The site on this general stress protein from Paracoccus posed a mixed chemical problem: greasy side chains such as Met45 and Trp116 lay alongside polar backbone groups and an acidic loop running from Glu118 to Asp125. A nanobody had to cover the nonpolar surface without stranding the polar groups.

Target sequence: MAEKRDNEDRQELPPAEQRAQFWKRLEGINAGMLGATSDLKLVPMSHTADPDQHALWFITAAGTHLVEQTEGGAQDALYVVAEGSGKLYARIEGKLERSGDQAKLDEIWNTVAASWFEDGKQDPDVRLLKLAISRAEVWTTTGGLGFLYELAKNKLTGAEPDMGEHFFVE

Starting nanobody: QVQLVESGGGLVQPRGSLRLSCAASGFVDDIMGMSWYRQAPGKEREMVSTIYIARGRTNYSDSVKGRFTISRDNAKNTVYLHMNSLKPEDTAVYYCNAKLNALNPWGQGTQVTVSS

The two are predicted to dock like this:
């Protein structure tokens, strides 16, 4: 029996379930590292996930580096998530640009961003960035009791541990 | 990485004044605001004042309104807390905190003691 035949018996999630898993885990994560690919100055940023638009949103402030970069137009960008407690590692690529979408700002404002702007979303220094995702490379992991179960099964049976999945979302 | 260094603490008499400084260094381009917090022995750390970098807006806790003033140096990356009309209840370690989009780094603190 060929090695690849054994791996085919292990079922990968269908693409729709992979996308759903990606978005669900990403929604449970507070932040990642965002930067333009031109300089790779990745900085901590808190995202709001938008599966319907295949995008991430970032509320930030005038005068910050990414805001100044995007004033010249859309930027090729990278957003990296490496969060063990959220069981997600992802490299997310796309176009980053400043958005004037007030309806979206109103929609996502009642998250954590209010702690940064005491005058609220009417503060003239509020800025909204949109990352339109072109591709994400995703690793999901088994954590907690699932990890311990897989190690115990490996010790008892010799079966390979099932430690998570690796897939792309486009 | 943002590094925050507080200074200016010390011993002061009641009704006296003191100025604390917080110097930020490192990757400071992403700071949205800077705050002072304080922690007295046996108490939880509490917010004292915040200044937002864009436009210089300020906020104060009720316990210090009218007595403390937060400001920043136009030169760069230094925020001050000018404390007037000090009371023994103001005795605490004062911490500087930076508001970043995903991180809130802290300084190591500076002791303020208002003698009775």
């Amino acid at each position: 029996m060929a090695e690849k035949r054994d791996n085919e018996d292990r079922q990968e999630l269908p693409p729709a379930e992979q996308r759903a898993q990606f978005w669900k885990r990403l929604e449970g994560i507070n932040a990642g590292m965002l930067g333009a690919t031109s300089d790779l100055k990745l900085v901590p940023m808190s995202h709001t996930a938008d599966p319907d638009q295949h995008a991430l949103w970032f509320i930030t402030a005038a005068g910050t580096h990414l805001v100044e970069q995007t004033e010249g137009g859309a930027q090729d960008a990278l957003y990296v998530v490496a969060e063990g407690s959220g069981k997600l590692y992802a490299r997310i690529e796309g176009k980053l640009e400043r958005s004037g979408d007030q309806a979206k700002l109103d929609e996502i404002w009642n998250t954590v961003a209010a702690s940064w702007f005491e005058d609220g979303k009417q503060d003239p220094d509020v800025r909204l960035l949109k990352l339109a995702i072109s591709r994400a490379e995703v690793w999901t992991t088994t954590g907690g009791l699932g990890f311990l179960y897989e190690l115990a099964k490996n010790k008892l049976t010799g079966a390979e541990p099932d430690m998570g999945e690796h897939f792309f979302v486009e | 990485q943002v590094q925050l260094v507080e200074s200016g603490g010390g011993l002061v008499q009641p009704r006296g004044s003191l100025r604390l400084s917080c110097a930020a260094s490192g990757f400071v381009d992403d700071i949205m605001g800077m705050s002072w917090y304080r922690q007295a022995p046996g108490k939880e750390r509490e917010m004292v004042s915040t200044i937002y970098i864009a436009r210089g807006r300020t906020n104060y806790s009720d316990s210090v309104k009218g007595r403390f003033t937060i400001s920043r140096d136009n030169a760069k990356n230094t925020v001050y807390l000018h404390m007037n009309s000090l009371k023994p209840e103001d005795t605490a370690v004062y911490y500087c905190n930076a508001k970043l989009n995903a991180l809130n780094p802290w300084g190591q603190g500076t002791q303020v003691t208002v003698s009775s």

Every structure and outcome here was computed, and none was measured at the bench. Numbering is sequential along each chain and follows no antibody scheme. Each trial mutated the reference, meaning the best design up to that point.

## Trial 1: position 50

The mutation p.Thr50Tyr replaced a CDR2 threonine that only grazed the target's Glu118. It left the predicted interaction essentially alone and was not kept. Tyr50 packed against Glu118, and the binder's Tyr52 gained a hydrogen bond to the target's Asp123, but these extra contacts brought no evident benefit.

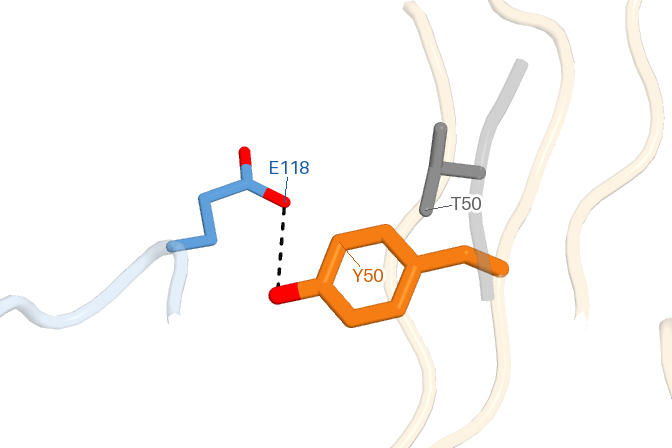
The mutation p.Thr50Tyr beside Glu118, with the old side chain gray, the new one orange and target residues blue. The close-ups each come from a single predicted structure, whose polar contacts are dashed; the text follows the consensus of the predictions, so the two can differ.

## Trial 2: positions 29 and 101

In p.Asp29Glu + p.Asn101Phe, CDR1's Asp29 had brushed the target's Gly63 to His65. CDR3's Asn101 had packed on the target's Met45 and Trp116 and hydrogen-bonded to the backbone of Ser46 and Ile59. The variant was predicted to bind more weakly than the reference, with no reliable binding geometry. Phenylalanine cannot make the amide's hydrogen bonds, a plausible cause, though Glu29 may have contributed.

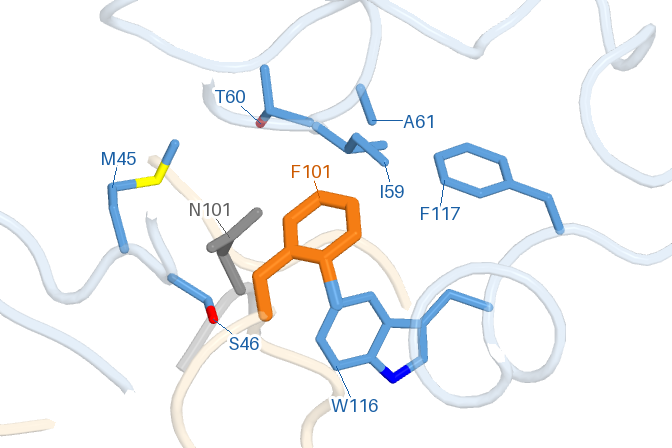
The p.Asn101Phe site, with target residues including Met45, Ser46, Ile59 and Trp116.

## Trial 3: positions 30 and 101

The pair p.Asp30Glu + p.Asn101Gly changed the same asparagine and a CDR1 aspartate that rested on the target's Val43. The computed outcome was a wash, so the reference stood. Glu30 reached the target's Thr64, His65 and Leu66, hydrogen-bonding to the backbone of the last two, while Gly101 scarcely met the surface. A gain at one position may have offset a loss at the other.

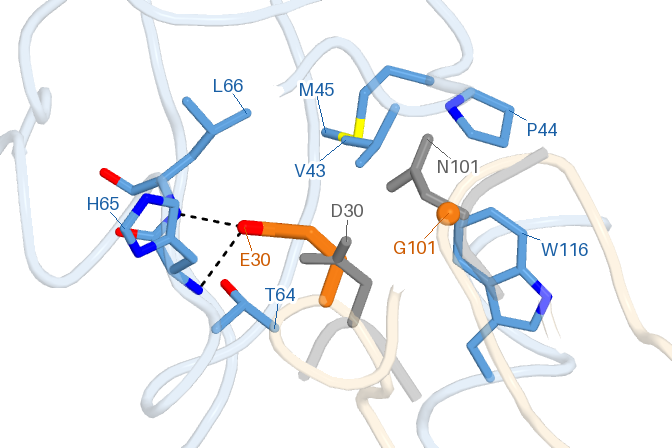
The p.Asp30Glu + p.Asn101Gly sites, with the target's Val43, Met45, His65 and Leu66.

## Trial 4: positions 99 and 101

With p.Lys99Arg + p.Asn101Gln, the asparagine changed alongside a CDR3 lysine that skimmed the target's Ser115. Predicted recognition improved, and this became the reference. Arg99 hydrogen-bonded to Ser115's backbone. Gln101 kept the bonds to the Ser46 and Ile59 backbone while packing on Met45, Ser46, Thr60 and Trp116. Either longer side chain could have helped.

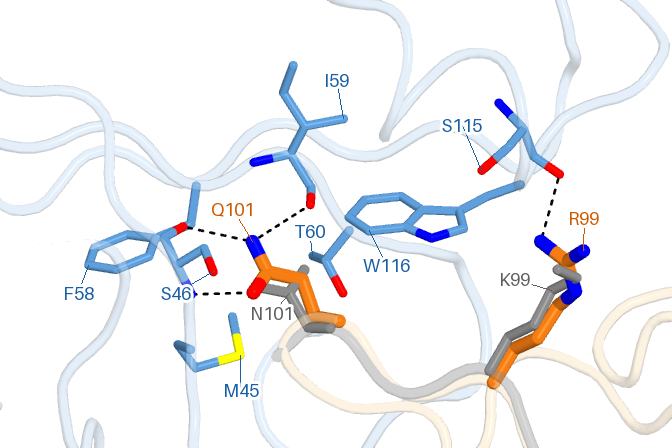
The p.Lys99Arg + p.Asn101Gln sites, with the target's Ser46, Ile59, Thr60 and Ser115.

## Trial 5: positions 30 and 99

The pair p.Asp30Gly + p.Arg99Lys altered the binder residues touching the target's Val43 and Ser115. It weakened the predicted interaction, and the complex could not be modelled with confidence. Lost packing, a floppier CDR1 or the missing guanidinium could each have been responsible.

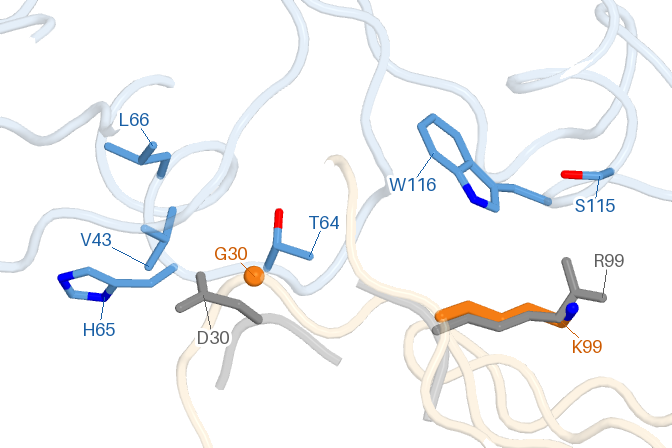
The p.Asp30Gly + p.Arg99Lys sites, with target residues including Val43 and Ser115.

## Trial 6: positions 32 and 33

Before p.Met32Phe + p.Gly33Phe, CDR1's Met32 lay against the target's Ala61, Trp116 and Phe117, while Gly33 made no consistent contact. The variant was predicted to bind far tighter and became the reference. Phe32 covered Thr60, Ala61, Thr64 and Trp116, and Phe33 also met Trp116. The binder's Arg99 now packed on that indole too, and its Phe27 on the target's Pro44. Fuller burial of the tryptophan was the likely benefit.

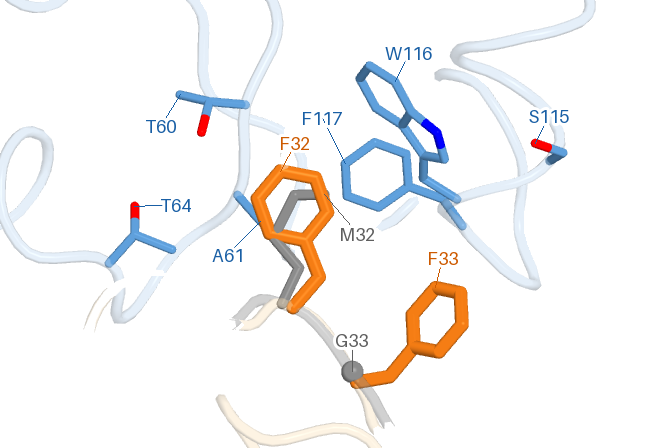
The p.Met32Phe + p.Gly33Phe sites, with target residues including Thr60, Ala61, Thr64 and Trp116.

## Trial 7: position 30

Here p.Asp30Glu came alone, with the aspartate still resting on the target's Val43. The predicted outcome was a gain, and the mutation was carried forward. Glu30 retained Val43, packed on His65 and hydrogen-bonded to the backbone of His65 and Leu66. One more methylene apparently brought the carboxylate within reach of those amides, supporting the trade-off suspected in trial 3.

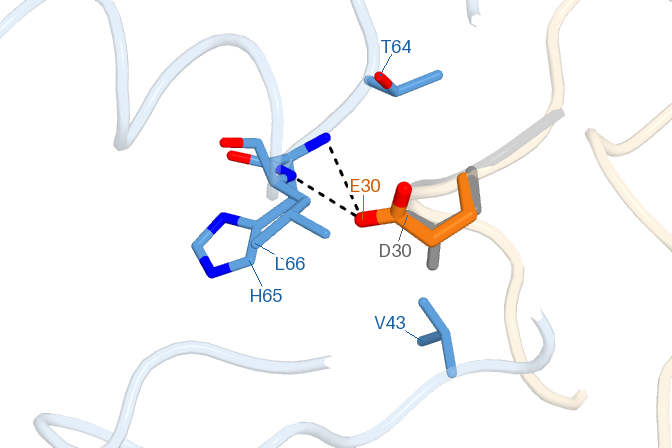
The mutation p.Asp30Glu, with the target's Val43, Thr64, His65 and Leu66.

## Trial 8: position 101

The reversion p.Gln101Asn shortened the residue spanning the target's Met45, Ser46, Thr60 and Trp116. Modelled recognition deteriorated, so glutamine stayed. Asn101 still bonded to the Ser46 and Ile59 backbone but packed only on Met45. Glutamine's advantage therefore seemed to lie in filling more space while making the same bonds.

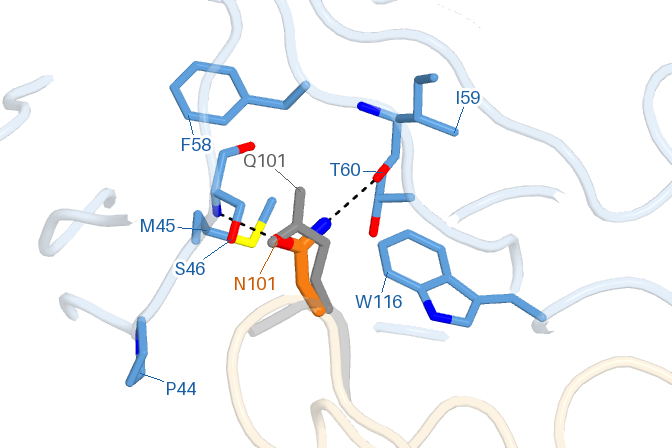
The mutation p.Gln101Asn, with target residues including Met45, Ser46, Ile59, Thr60 and Trp116.

## Trial 9: position 33

The mutation p.Phe33Ala cut back a ring that lay on the target's Trp116. It greatly weakened the predicted interaction. Ala33 made no lasting contact, and the binder's Phe27, Asp29 and Glu30 lost contacts with Pro44, His65 and Leu66 respectively. New CDR2 contacts with the target's Glu118 did not compensate. Phe33 probably both covered the tryptophan and held CDR1 in register.

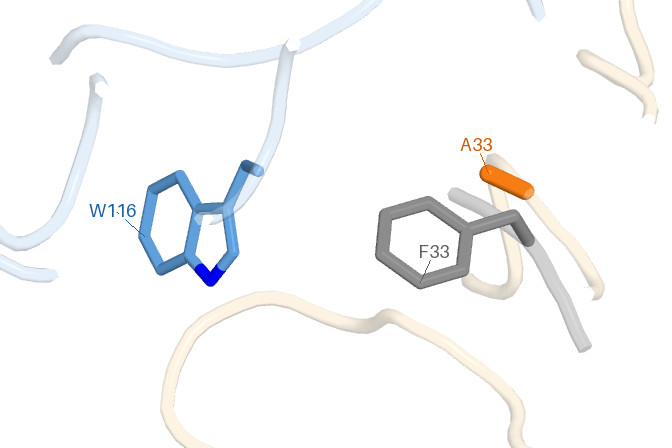
The mutation p.Phe33Ala beside the target's Trp116.

## Trial 10: positions 32 and 99

The pair p.Phe32Leu + p.Arg99Tyr replaced two partners of the target's Trp116, with Phe32 also touching Thr60, Ala61 and Thr64. The variant was predicted to bind far more weakly, and no trustworthy arrangement emerged. Leucine offers less surface and tyrosine is stiffer than arginine, but their effects could not be separated.

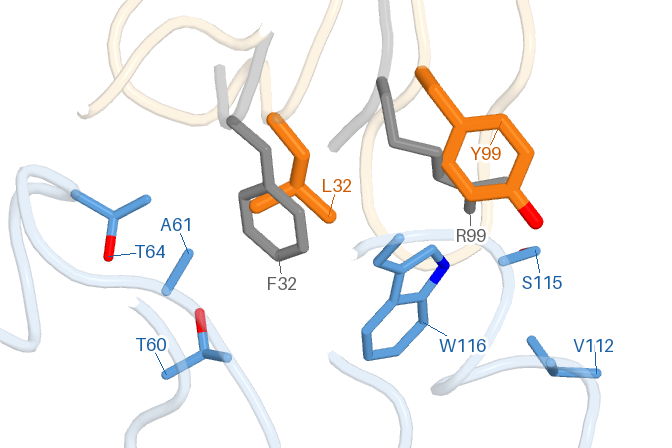
The p.Phe32Leu + p.Arg99Tyr sites, with target residues including Thr60, Ala61 and Trp116.

## Trial 11: positions 27 and 101

In p.Phe27Ala + p.Gln101Leu, CDR1's Phe27 had covered the target's Val43 and Pro44, and Gln101 had bonded to the Ser46 and Ile59 backbone. The computed outcome was a large loss, leaving the binder's placement uncertain. Leucine, like phenylalanine earlier, may have buried those backbone groups without a partner, although removing the ring at 27 could also have mattered.

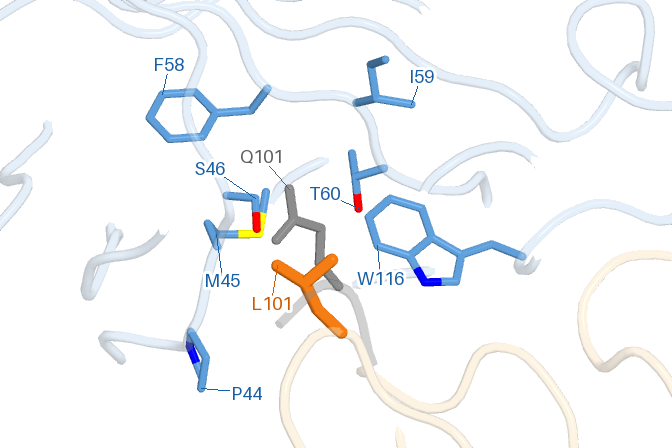
The p.Gln101Leu site, with target residues including Met45, Ser46, Ile59 and Trp116.

## Trial 12: positions 27 and 32

The pair p.Phe27Thr + p.Phe32Leu exchanged the rings lying on the target's Val43 and Pro44 and between its Thr60 and Trp116. Predicted recognition declined, and both rings stayed. Thr27 made no stable contact, while Leu32 kept Ala61, Thr64 and Trp116 but missed Thr60. Reduced nonpolar coverage was the likely cost. Because Leu32 still docked here, Tyr99 probably contributed to trial 10's larger loss.

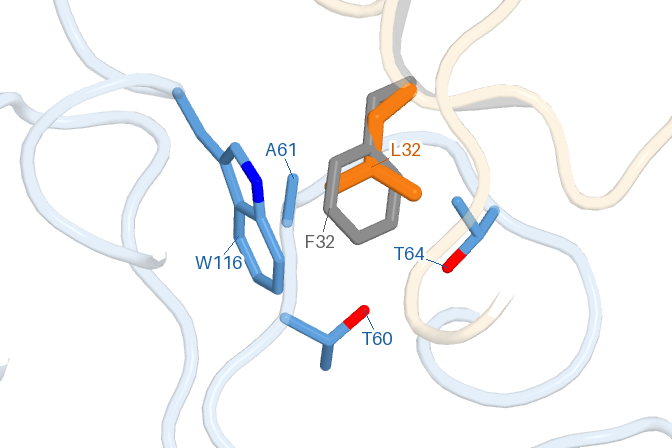
The p.Phe32Leu site, with the target's Thr60, Ala61, Thr64 and Trp116.

## Trial 13: positions 30 and 101

The double reversion p.Glu30Asp + p.Gln101Asn shortened the side chains bonding to the target's backbone at His65 and Leu66 and at Ser46 and Ile59. It sharply weakened the predicted interaction. Asp30 touched only Val43. Asn101 kept its backbone partners and packed on Met45 and Trp116, but again missed Thr60. The two losses of reach appeared to accumulate.

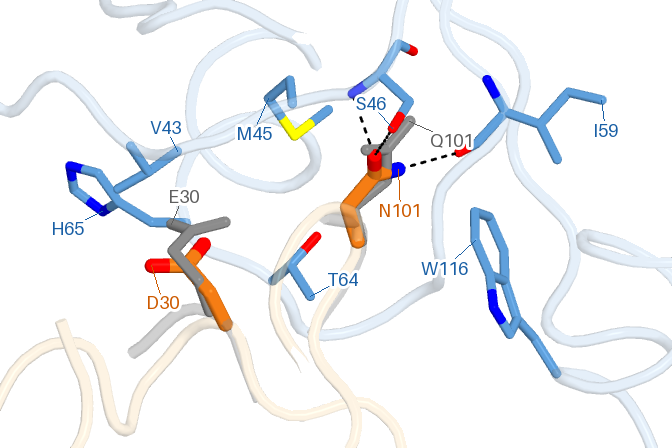
The p.Glu30Asp + p.Gln101Asn sites, with target residues including Val43, Ser46, Ile59 and His65.

## Trial 14: position 57

The mutation p.Arg57Lys changed a CDR2 arginine that formed salt bridges with the target's Glu118 and Asp123. Variant and reference were predicted to bind about equally, so arginine stayed. Lys57 paired only with Glu118 and also packed against it, suggesting that the second salt bridge was dispensable.

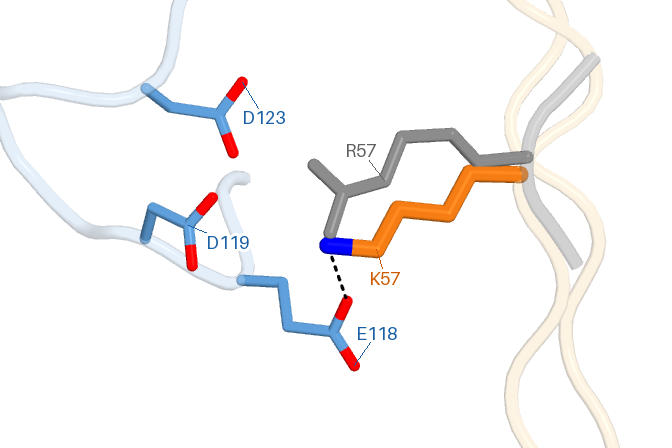
The mutation p.Arg57Lys, with the target's Glu118, Asp119 and Asp123.

## Trial 15: position 52

The mutation p.Tyr52Phe took the hydroxyl from a CDR2 ring resting on the target's Glu118. The predicted outcome was a draw, and tyrosine was retained. Phe52 packed in the same place, so the hydroxyl seemed to add little.

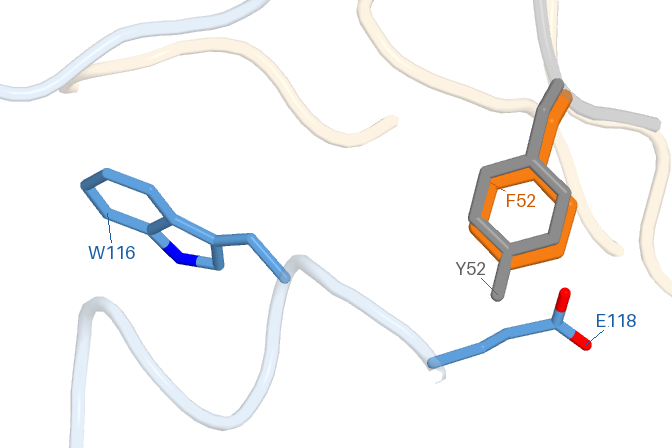
The mutation p.Tyr52Phe, with the target's Trp116 and Glu118.

## What this target wants

The best design came from trial 7 and carried p.Asp30Glu + p.Met32Phe + p.Gly33Phe + p.Lys99Arg + p.Asn101Gln. Its interface was modelled confidently, and it was predicted to bind far better than the starting nanobody.

Final nanobody: QVQLVESGGGLVQPRGSLRLSCAASGFVDEIFFMSWYRQAPGKEREMVSTIYIARGRTNYSDSVKGRFTISRDNAKNTVYLHMNSLKPEDTAVYYCNARLQALNPWGQGTQVTVSS

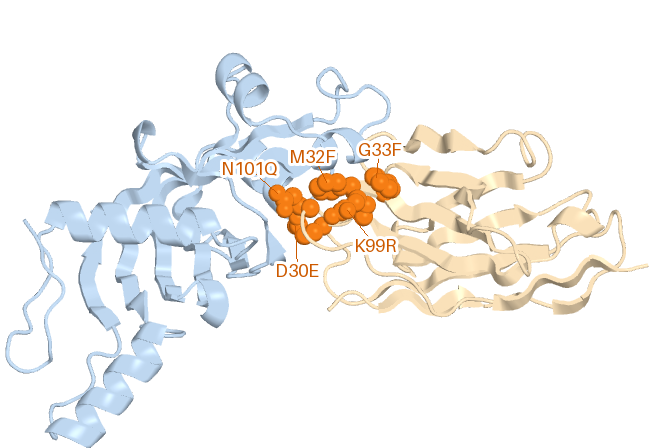
The final complex, with the target pale blue, the binder pale orange and side chains differing from the start as orange spheres.

The predictions favored an interface carried by CDR1 and CDR3. They preferred bulky nonpolar cover for the target's Trp116, most clearly from the binder's Phe33. The binder's Phe32 and Arg99 joined that cluster, and its Phe27 covered the target's Val43 and Pro44, though none of these three was tested alone.

They also favored polar side chains long enough to meet the target's backbone and pack along the way: Glu30 for His65 and Leu66, and Gln101 for Ser46 and Ile59. Facing the acidic loop, CDR2 accepted either arginine or lysine at 57, either ring at 52, and threonine or tyrosine at 50. The predictions argued against shrinking position 33 or shortening 30 and 101 and, less cleanly, against removing the rings at 27 and 32 or placing a purely hydrophobic side chain at 101.